The target is a HIT domain-containing protein from Amnibacterium.

Target sequence: MAERVGTEPSVFTRILRGEIPSEIVLQTDDVFVIRDIAPQAPVHLLVVPKTDAYRDVTELAAADPKLLASMVEVARTAAEQAGAADFRLVFNTGAGAGQTVFHVHAHVLAAGRRHADGAAPTGLDERTMTGGMPDGEEA

Starting binder sequence: GSSKYPIKLTVKFSKDGRIIDVSLKASPETRKKLKGYTVTFTLEKKGKKITITYDFDRRLHLIKTQ

This is the structural model for those sequences.
């Protein structure tokens, strides 16, 4: 194997190191959940394994299917905590599908909690996107 | 306080006061006794109230900052 100087840590690894600000809302031994900084839905969370060993869900599924199952269970818990029984769980695989960070992660996209007046929560529709724009204020 | 089933929560903060890691240490005996329970810790850091709830069944921390 050719010698390499080093590989830059992902934004997610830098968040775990405290180098980049983020709001961690849920953590297990192996997985953490943060809010997306440019949310594309009323609930938009990122579910991320602490290991940086896998670039996308296909690598993860092949190498460590138990960790993948754990991420799915964490996603359900995170959605439930945000008040959403129903959610979309999205892995982008490859740049052509919108993946920009090659440290595997899943998007949790959901409508918010039912409003205090009994109105139905704001739902996902065809305009909701995953793997989207840069920072929300500038997008 | 002192108890038969001690629990220790360790929290790691960034320099600007955000949580970057949480861990709960408990013996296997304590975890067996507390199966089905949650525990909640409240702390303040840099003027923000932080609530951490640990679920012993799911082995997960919920973190709220207000």
């Amino acid at each position: 194997m050719a010698e390499r100087v080093g590989t830059e840590p992902s934004v997610f690894t830098r968040i775990l190191r405290g180098e980049i600000p983020s709001e961690i809302v849920l953590q297990t031994d192996d997985v953490f959940v943060i809010r997306d900084i440019a949310p594309q839905a009323p609930v938009h969370l990122l579910v991320v394994p602490k290991t940086d060993a896998y670039r996308d869900v296909t690598e993860l599924a092949a190498a460590d299917p138990k960790l993948l199952a754990s991420m799915v269970e964490v996603a359900r818990t995170a959605a439930e905590q945000a008040g959403a029984a129903d959610f979309r769980l999205v892995f982008n695989t490859g740049a052509g599908a919108g993946q920009t960070v090659f440290h595997v992660h899943a998007h949790v996209l959901a409508a918010g909690r039912r409003h205090a007046d009994g109105a139905a929560p704001t739902g996902l529709d065809e305009r909701t996107m995953t793997g989207g724009m840069p920072d929300g204020e500038e997008a | 306080g002192s108890s038969k089933y001690p629990i220790k929560l360790t929290v790691k903060f960034s320099k600007d006061g955000r949580i970057i890691d949480v861990s709960l240490k408990a013996s296997p005996e304590t975890r067996k006794k507390l199966k089905g329970y949650t525990v909640t810790f409240t702390l303040e850091k840099k003027g923000k109230k932080i609530t951490i709830t640990y679920d012993f069944d799911r082995r997960l921390h919920l973190i709220k900052t207000q």

All structures here are computed, and each effect on binding is inferred from how the modelled interface rates, with nothing measured.

The first mutant pairs p.Ser14Phe with p.Leu60His and comes out far behind the starting design in the prediction. Binder Ser14 only grazes target Gly18, while binder Leu60 rests against target Leu26 and Thr77. The mutant cannot be placed reliably on the target. A polar histidine may suit that partly greasy patch poorly, but the bulky phenylalanine could also be responsible.

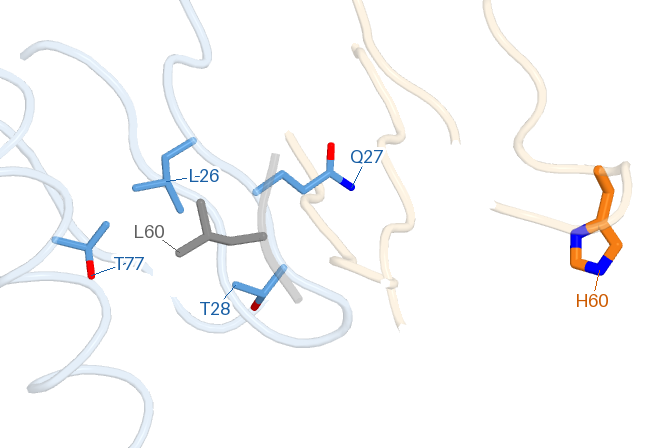
p.Leu60His laid onto the earlier pose near target Leu26 and Thr77, with the old side chain in gray, the new one in orange and target residues in blue. Only one of the repeated predictions is pictured each time, with dashes for its possible hydrogen bonds; the text goes by what most predictions agree on, which may be fewer bonds.

Combining p.Ile20Phe and p.Ile63Ala is predicted to diminish binding sharply. In the starting design, binder Ile20 touches target Gly18, and binder Ile63 meets target Val25 through both its side chain and a backbone hydrogen bond. No dependable complex emerges. Alanine would leave less nonpolar surface against Val25, though its effect cannot be separated from that of the added ring.

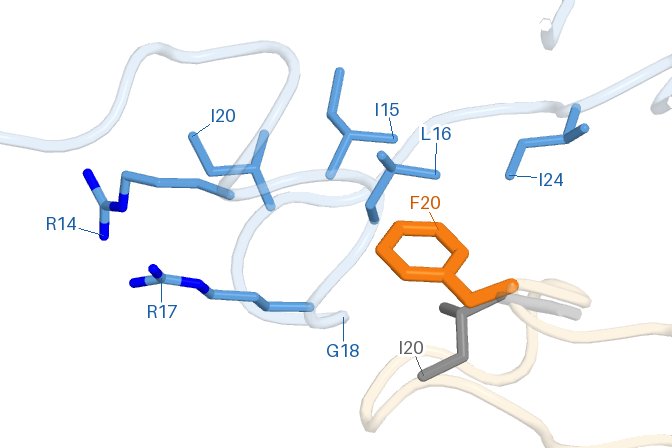
p.Ile20Phe laid onto the earlier pose, beside target Leu16, Arg17 and Gly18.

On its own, p.Ile63Phe is computed to be strongly unfavorable. Binder position 63 lies on a strand that pairs with the target's strand at Val25, and with phenylalanine there the binding mode becomes uncertain. The residue is still hydrophobic, so shape is the likely problem: a broad ring may not fit where branched isoleucine does.

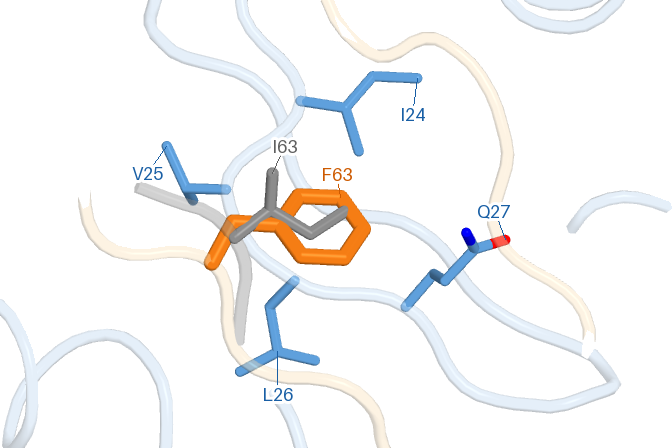
p.Ile63Phe with target Ile24, Val25, Leu26 and Gln27.

With p.Ile20Phe and p.Val22Tyr, the design comes out far behind in the prediction. Binder Val22 ordinarily lies against target Gln27 and shares a backbone hydrogen bond with it, while binder Ile20 meets target Gly18. Two rings on this strand may crowd the interface, but the modelled placement is too doubtful to tell. Phe20 has appeared only alongside other swaps, so its own effect is unknown.

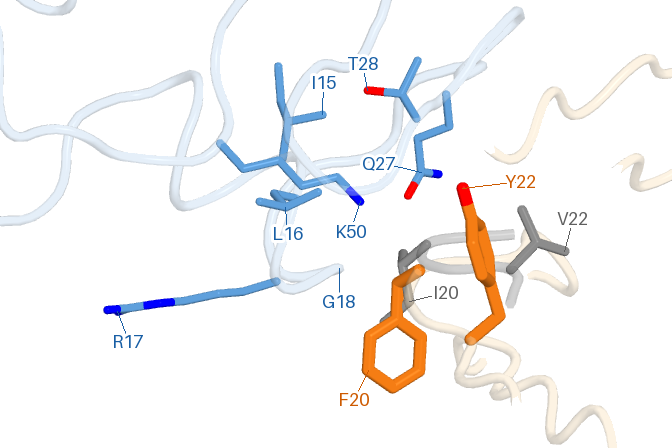
p.Ile20Phe and p.Val22Tyr, with target Gly18, Gln27 and Lys50 among the residues drawn.

The single swap p.Arg18Gln is predicted to boost binding. In a binder loop, Arg18 leans on target Pro21, whereas the shorter, neutral glutamine just brushes target Pro21 and Ser22. These lighter contacts do not explain the gain, although it suggests that a positive charge is unnecessary here. This mutant becomes the current lead.

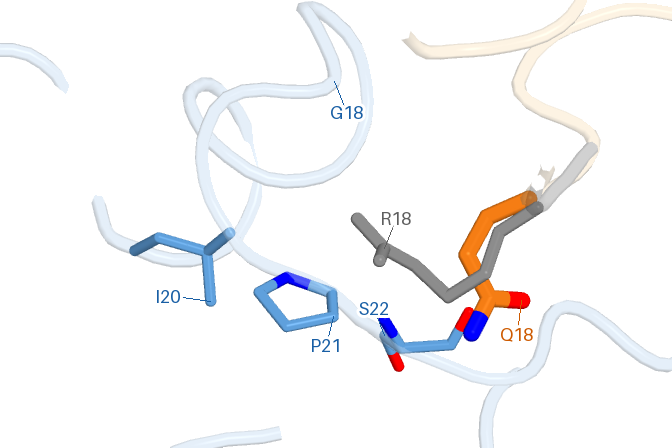
p.Arg18Gln beside target Gly18, Pro21 and Ser22.

Made on the current lead, p.Ile63His comes out far behind in the prediction. The binder's hold on target Val25 gives way to a complex that cannot be modelled with confidence. Histidine and phenylalanine differ in polarity but are both flat rings, which strengthens the inference that this position needs a compact aliphatic shape.

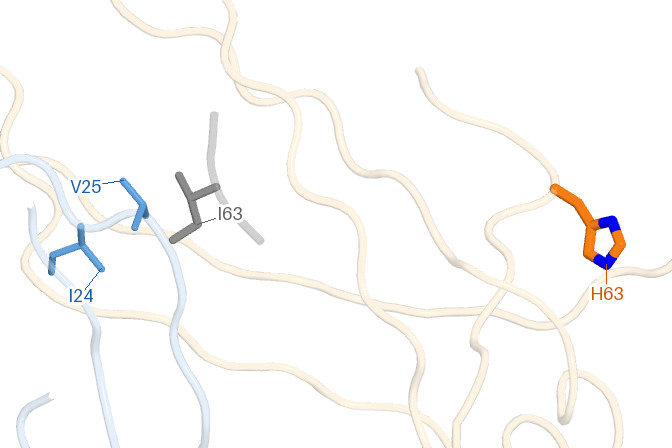
p.Ile63His laid onto the earlier pose, next to target Ile24 and Val25.

The pair p.Val22Ser and p.His61Leu is computed to be unfavorable. Both binder positions keep their backbone hydrogen bonds to target Gln27, and Leu61 gains side-chain contact with it while Ser22 loses the contact valine made. Binder Asp21 gives up its hydrogen bond to Gln27 and engages target Leu16, and binder Ile20 picks up a backbone bond to Gln27. The strand seems to have shifted, with new contacts that do not repay the old.

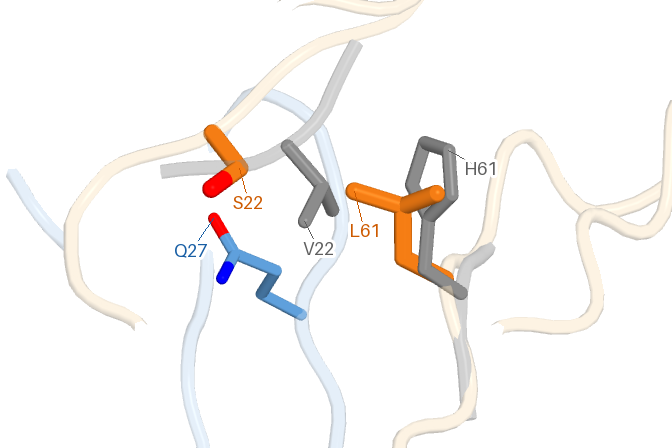
p.Val22Ser and p.His61Leu around target Gln27.

Together, p.Leu60Met and p.His61Phe come out ahead in the prediction. Binder Met60 keeps leucine's contacts with target Leu26 and Thr77 and also reaches target Thr28, Glu73 and Val74. Its long, flexible side chain plausibly fills more of the space between the target's strand and helix. Binder Phe61 preserves the backbone pairing with target Gln27 and lays its ring against that residue. Either swap could supply the gain, and both pass into the current lead.

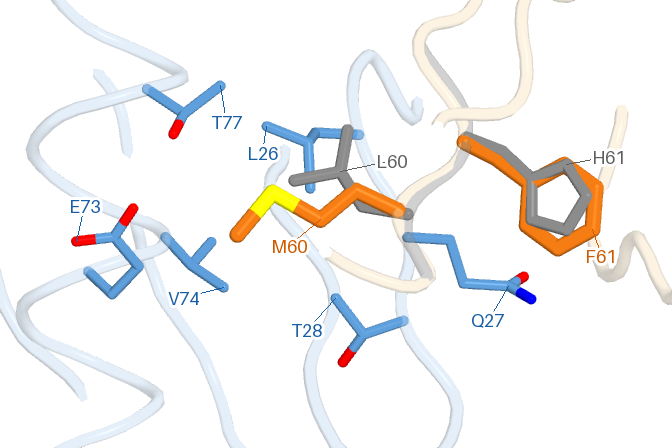
p.Leu60Met and p.His61Phe with target Leu26, Gln27, Thr28, Glu73, Val74 and Thr77.

A large drop in predicted binding follows p.Phe61Leu. Binder Leu61 still pairs with and touches target Gln27, so the differences lie elsewhere. Binder Asp21 loses its hydrogen bond to Gln27 and its salt bridge to target Lys50, and binder Val22 no longer rests on Gln27. Binder Arg58 gains contact with target Thr77, evidently too little to compensate. Leucine may disturb the arrangement around Gln27, since the Asp21 bond also vanishes in the earlier Leu61 mutant.

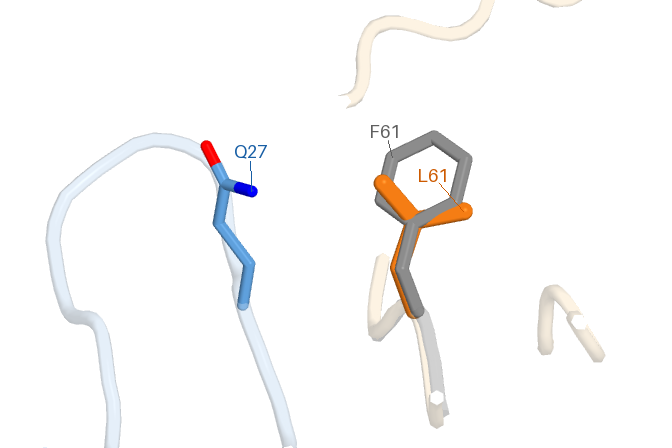
p.Phe61Leu beside target Gln27.

The swap p.Leu62Thr is predicted to diminish binding. In the current lead, binder Leu62 spans target Leu26 and Gln81. Threonine stays against Gln81 and adds a hydrogen bond to it, but falls short of Leu26. The nonpolar contact appears to be worth more than a polar bond that water could also provide.

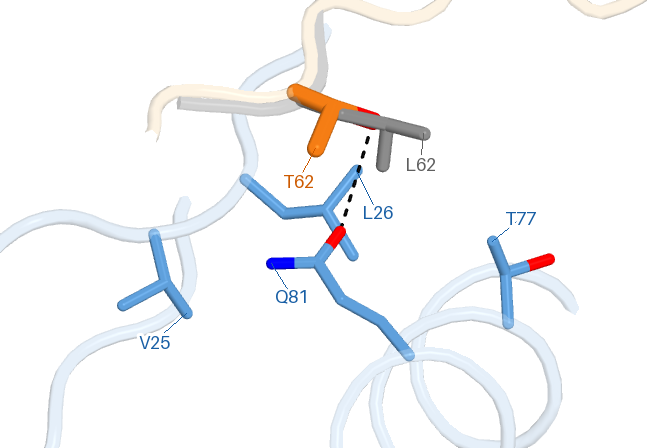
p.Leu62Thr with target Val25, Leu26, Thr77 and Gln81.

At the same position, p.Leu62Trp is computed to be highly unfavorable. Binder Trp62 retains target Leu26 and Gln81 and extends to target Thr77, while binder Met60 loses touch with target Glu73. The large indole may crowd the space it shares with Met60. Taken with threonine, this points to a medium-sized hydrophobic residue at 62.

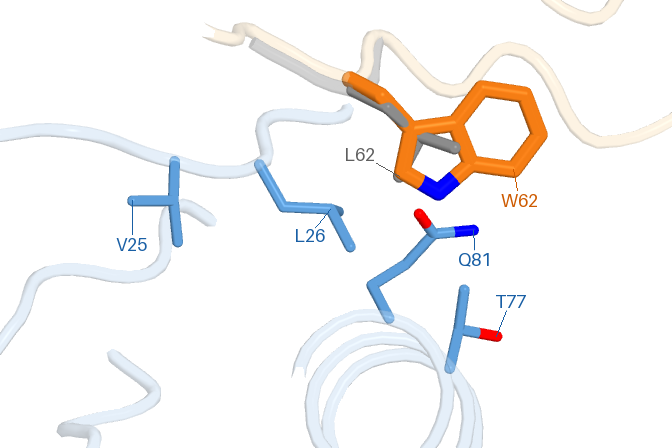
p.Leu62Trp with target Val25, Leu26, Thr77 and Gln81.

The mutant carrying p.Asp21Tyr and p.Met60Ser falls far behind in the prediction. It removes the carboxylate that links binder Asp21 to target Gln27 and Lys50, along with the methionine that stretches from target Leu26 to the helix at Thr77. No trustworthy arrangement is found for the complex. Either loss could be enough, though both mutants with a polar residue at binder position 60 fare badly.

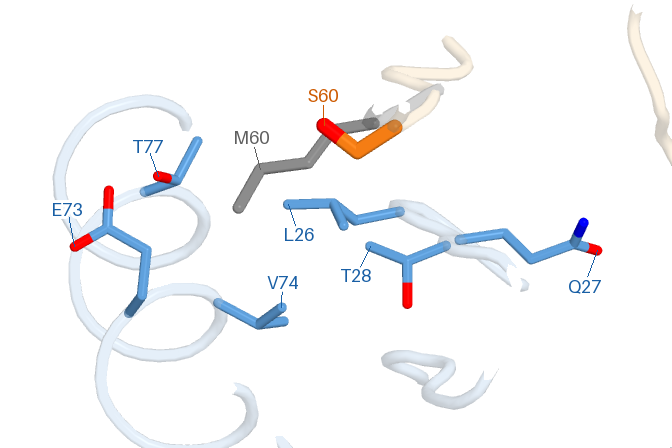
p.Met60Ser laid onto the earlier pose, near target Leu26, Thr28, Val74 and Thr77.

Predicted binding gets a boost from p.Gln18Met with p.Ile20Tyr. Binder Gln18 only skims target Ser22 and Glu23, whereas Met18 settles against target Pro21 and Glu23. Binder Tyr20 covers target Arg17 as well as Gly18, and binder Asp16 now meets Pro21. Glycine has no side chain, so it plausibly leaves room for a ring to lie close.

The gain comes even though binder Asp21 loses its salt bridge to target Lys50 and binder Met60 draws away from target Glu73 and Val74, suggesting that those contacts are dispensable. Both swaps join the current lead, with their separate contributions unknown.

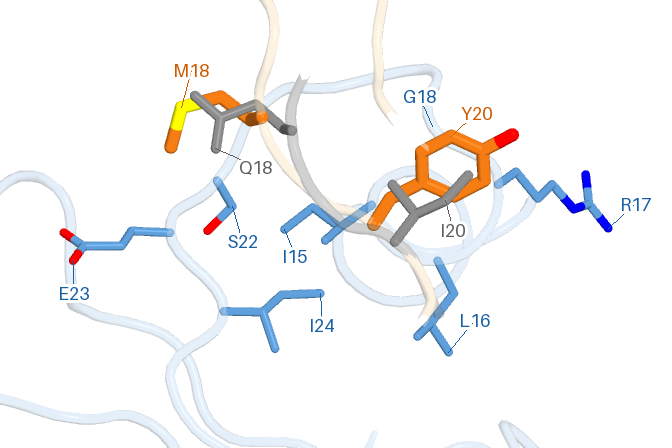
p.Gln18Met and p.Ile20Tyr near target Arg17, Gly18, Ser22 and Glu23.

Adding p.Ser14Asn and p.Met18Phe leaves predicted binding essentially unchanged. Binder Asn14 keeps serine's contact with target Gly18 and adds target Pro21. Binder Phe18 stays on Pro21 but trades target Glu23 for Ser22. This loop seems to tolerate different side chains, unless the two effects cancel. The current lead keeps Ser14 and Met18.

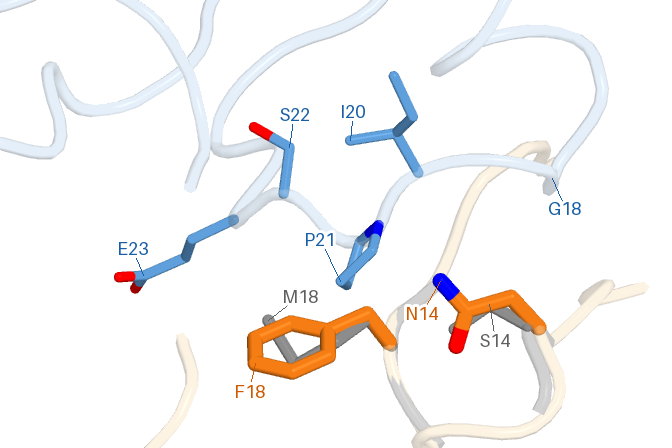
p.Ser14Asn and p.Met18Phe along target Gly18, Pro21, Ser22 and Glu23.

The combination of p.Ile19Val and p.Arg58Tyr comes out behind in the prediction. Binder residue 19 makes only glancing contact with target Ser22 and Ile24 in either form. Binder Arg58, despite the like charge of target Arg76 nearby, forms a salt bridge with target Glu73 and both touches and hydrogen-bonds to target Thr77. Tyrosine makes no lasting contact, so it is the likelier cause, although binder Met18 also slips off target Pro21.

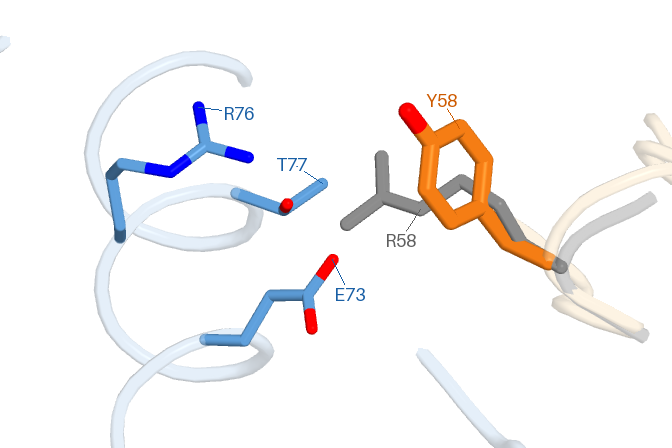
p.Arg58Tyr near target Glu73, Arg76 and Thr77.

Trimming a side chain with p.Val22Ala is computed to be unfavorable. The binder's backbone hydrogen bond to target Gln27 survives, but valine's side-chain contact goes, as does the hydrogen bond from binder Asp21. The Ser22 mutant shows the same losses, which suggests that valine helps hold Gln27 where Asp21 can reach it.

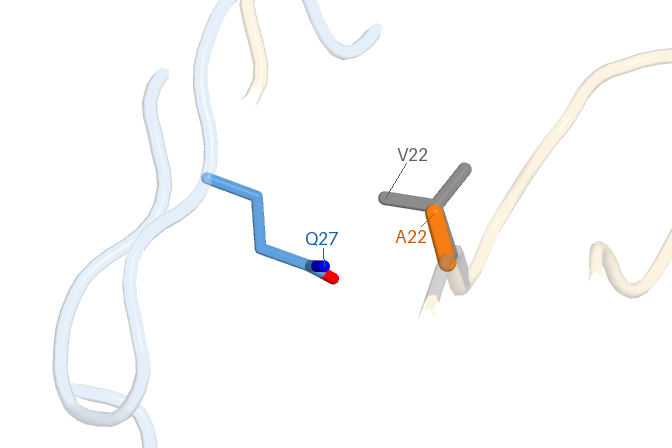
p.Val22Ala beside target Gln27.

Introducing p.Tyr20Arg and p.Phe61Ala is predicted to diminish binding greatly. Binder Arg20 still lies along target Arg17 and Gly18 and adds a hydrogen bond to the backbone of target Leu16. Binder Ala61 keeps the strand pairing with target Gln27, while binder Met18 loses target Pro21. So small a change in contacts hardly explains the drop. A positive charge beside Arg17 may contribute, as may the removal of two rings.

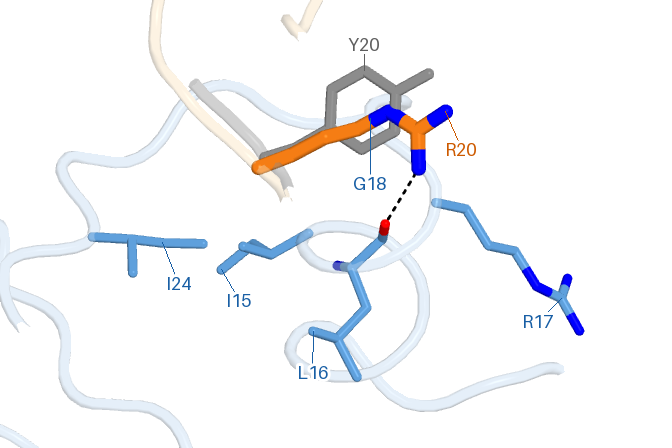
p.Tyr20Arg near target Leu16, Arg17 and Gly18.

When p.Arg58Gln accompanies p.Phe61Ala, the design comes out behind in the prediction. Binder Ala61 again maintains the backbone bond to target Gln27. Binder Gln58, shorter and uncharged, barely reaches target Glu73 and Thr77, and arginine's salt bridge and hydrogen bond are gone. This agrees with the Tyr58 mutant, though neither isolates position 58. The milder drop than in the other Ala61 mutant hints that Arg20 carries a cost of its own.

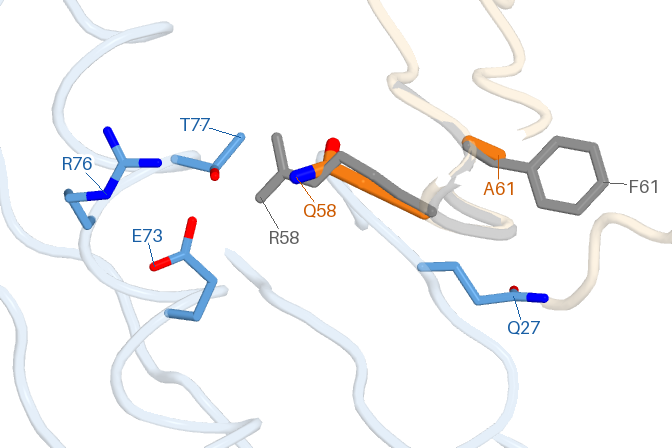
p.Arg58Gln and p.Phe61Ala with target Gln27, Glu73, Arg76 and Thr77.

The swaps p.Asp21Leu and p.Leu24Ala are together computed to be unfavorable. Binder Leu21 cannot form aspartate's hydrogen bond to target Gln27 and only grazes it. Binder position 24 has no persistent target contact before or after. The missing bond is the simplest explanation, although alanine could also loosen the binder's own fold.

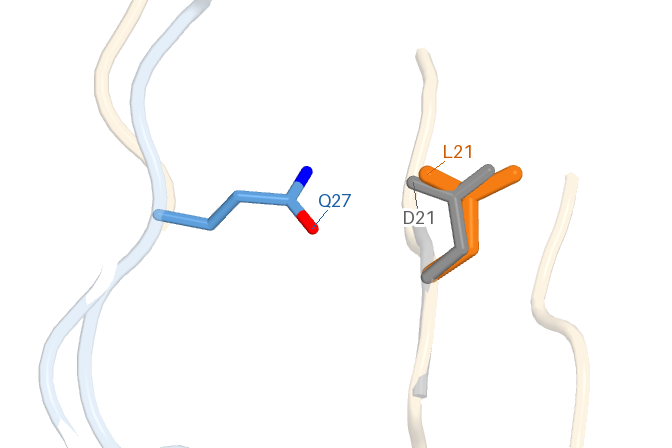
p.Asp21Leu beside target Gln27.

The best design overall carries Met18, Tyr20, Met60 and Phe61, with Met18 replacing the interim glutamine. It comes out far ahead of the starting binder in the prediction, and its interface is modelled with confidence.

Final binder sequence: GSSKYPIKLTVKFSKDGMIYDVSLKASPETRKKLKGYTVTFTLEKKGKKITITYDFDRRMFLIKTQ

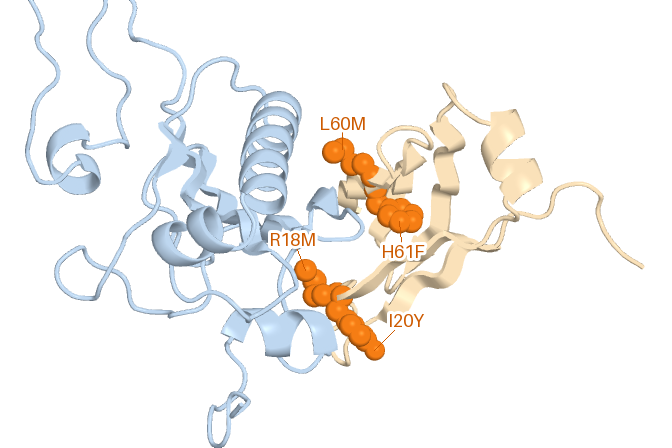
The final complex, with the target in pale blue, the binder in pale orange and side chains that differ from the start as orange spheres.

The predictions favor a binder strand that pairs with the target's backbone at Val25 and Gln27, through binder positions 63 and 61. Along it they prefer isoleucine at 63, leucine at 62 and a flexible hydrophobic residue such as methionine at 60, together covering target Ile24, Val25, Leu26 and the helix face at Thr77 and Gln81. Target Gln27 is best served by binder Phe61, Val22 and a hydrogen-bonding Asp21. At the edges, the favored design sets binder Tyr20 against target Arg17 and Gly18, Met18 against target Pro21, and Arg58 against target Glu73. Binder Arg59, never varied, forms a salt bridge with target Asp29.

The predictions argue against rings at binder position 63, threonine or tryptophan at 62, leucine at 61 and shrinking Val22. On weaker evidence from paired swaps, they also disfavor polar residues at 60, arginine at 20, and giving up Asp21 or Arg58.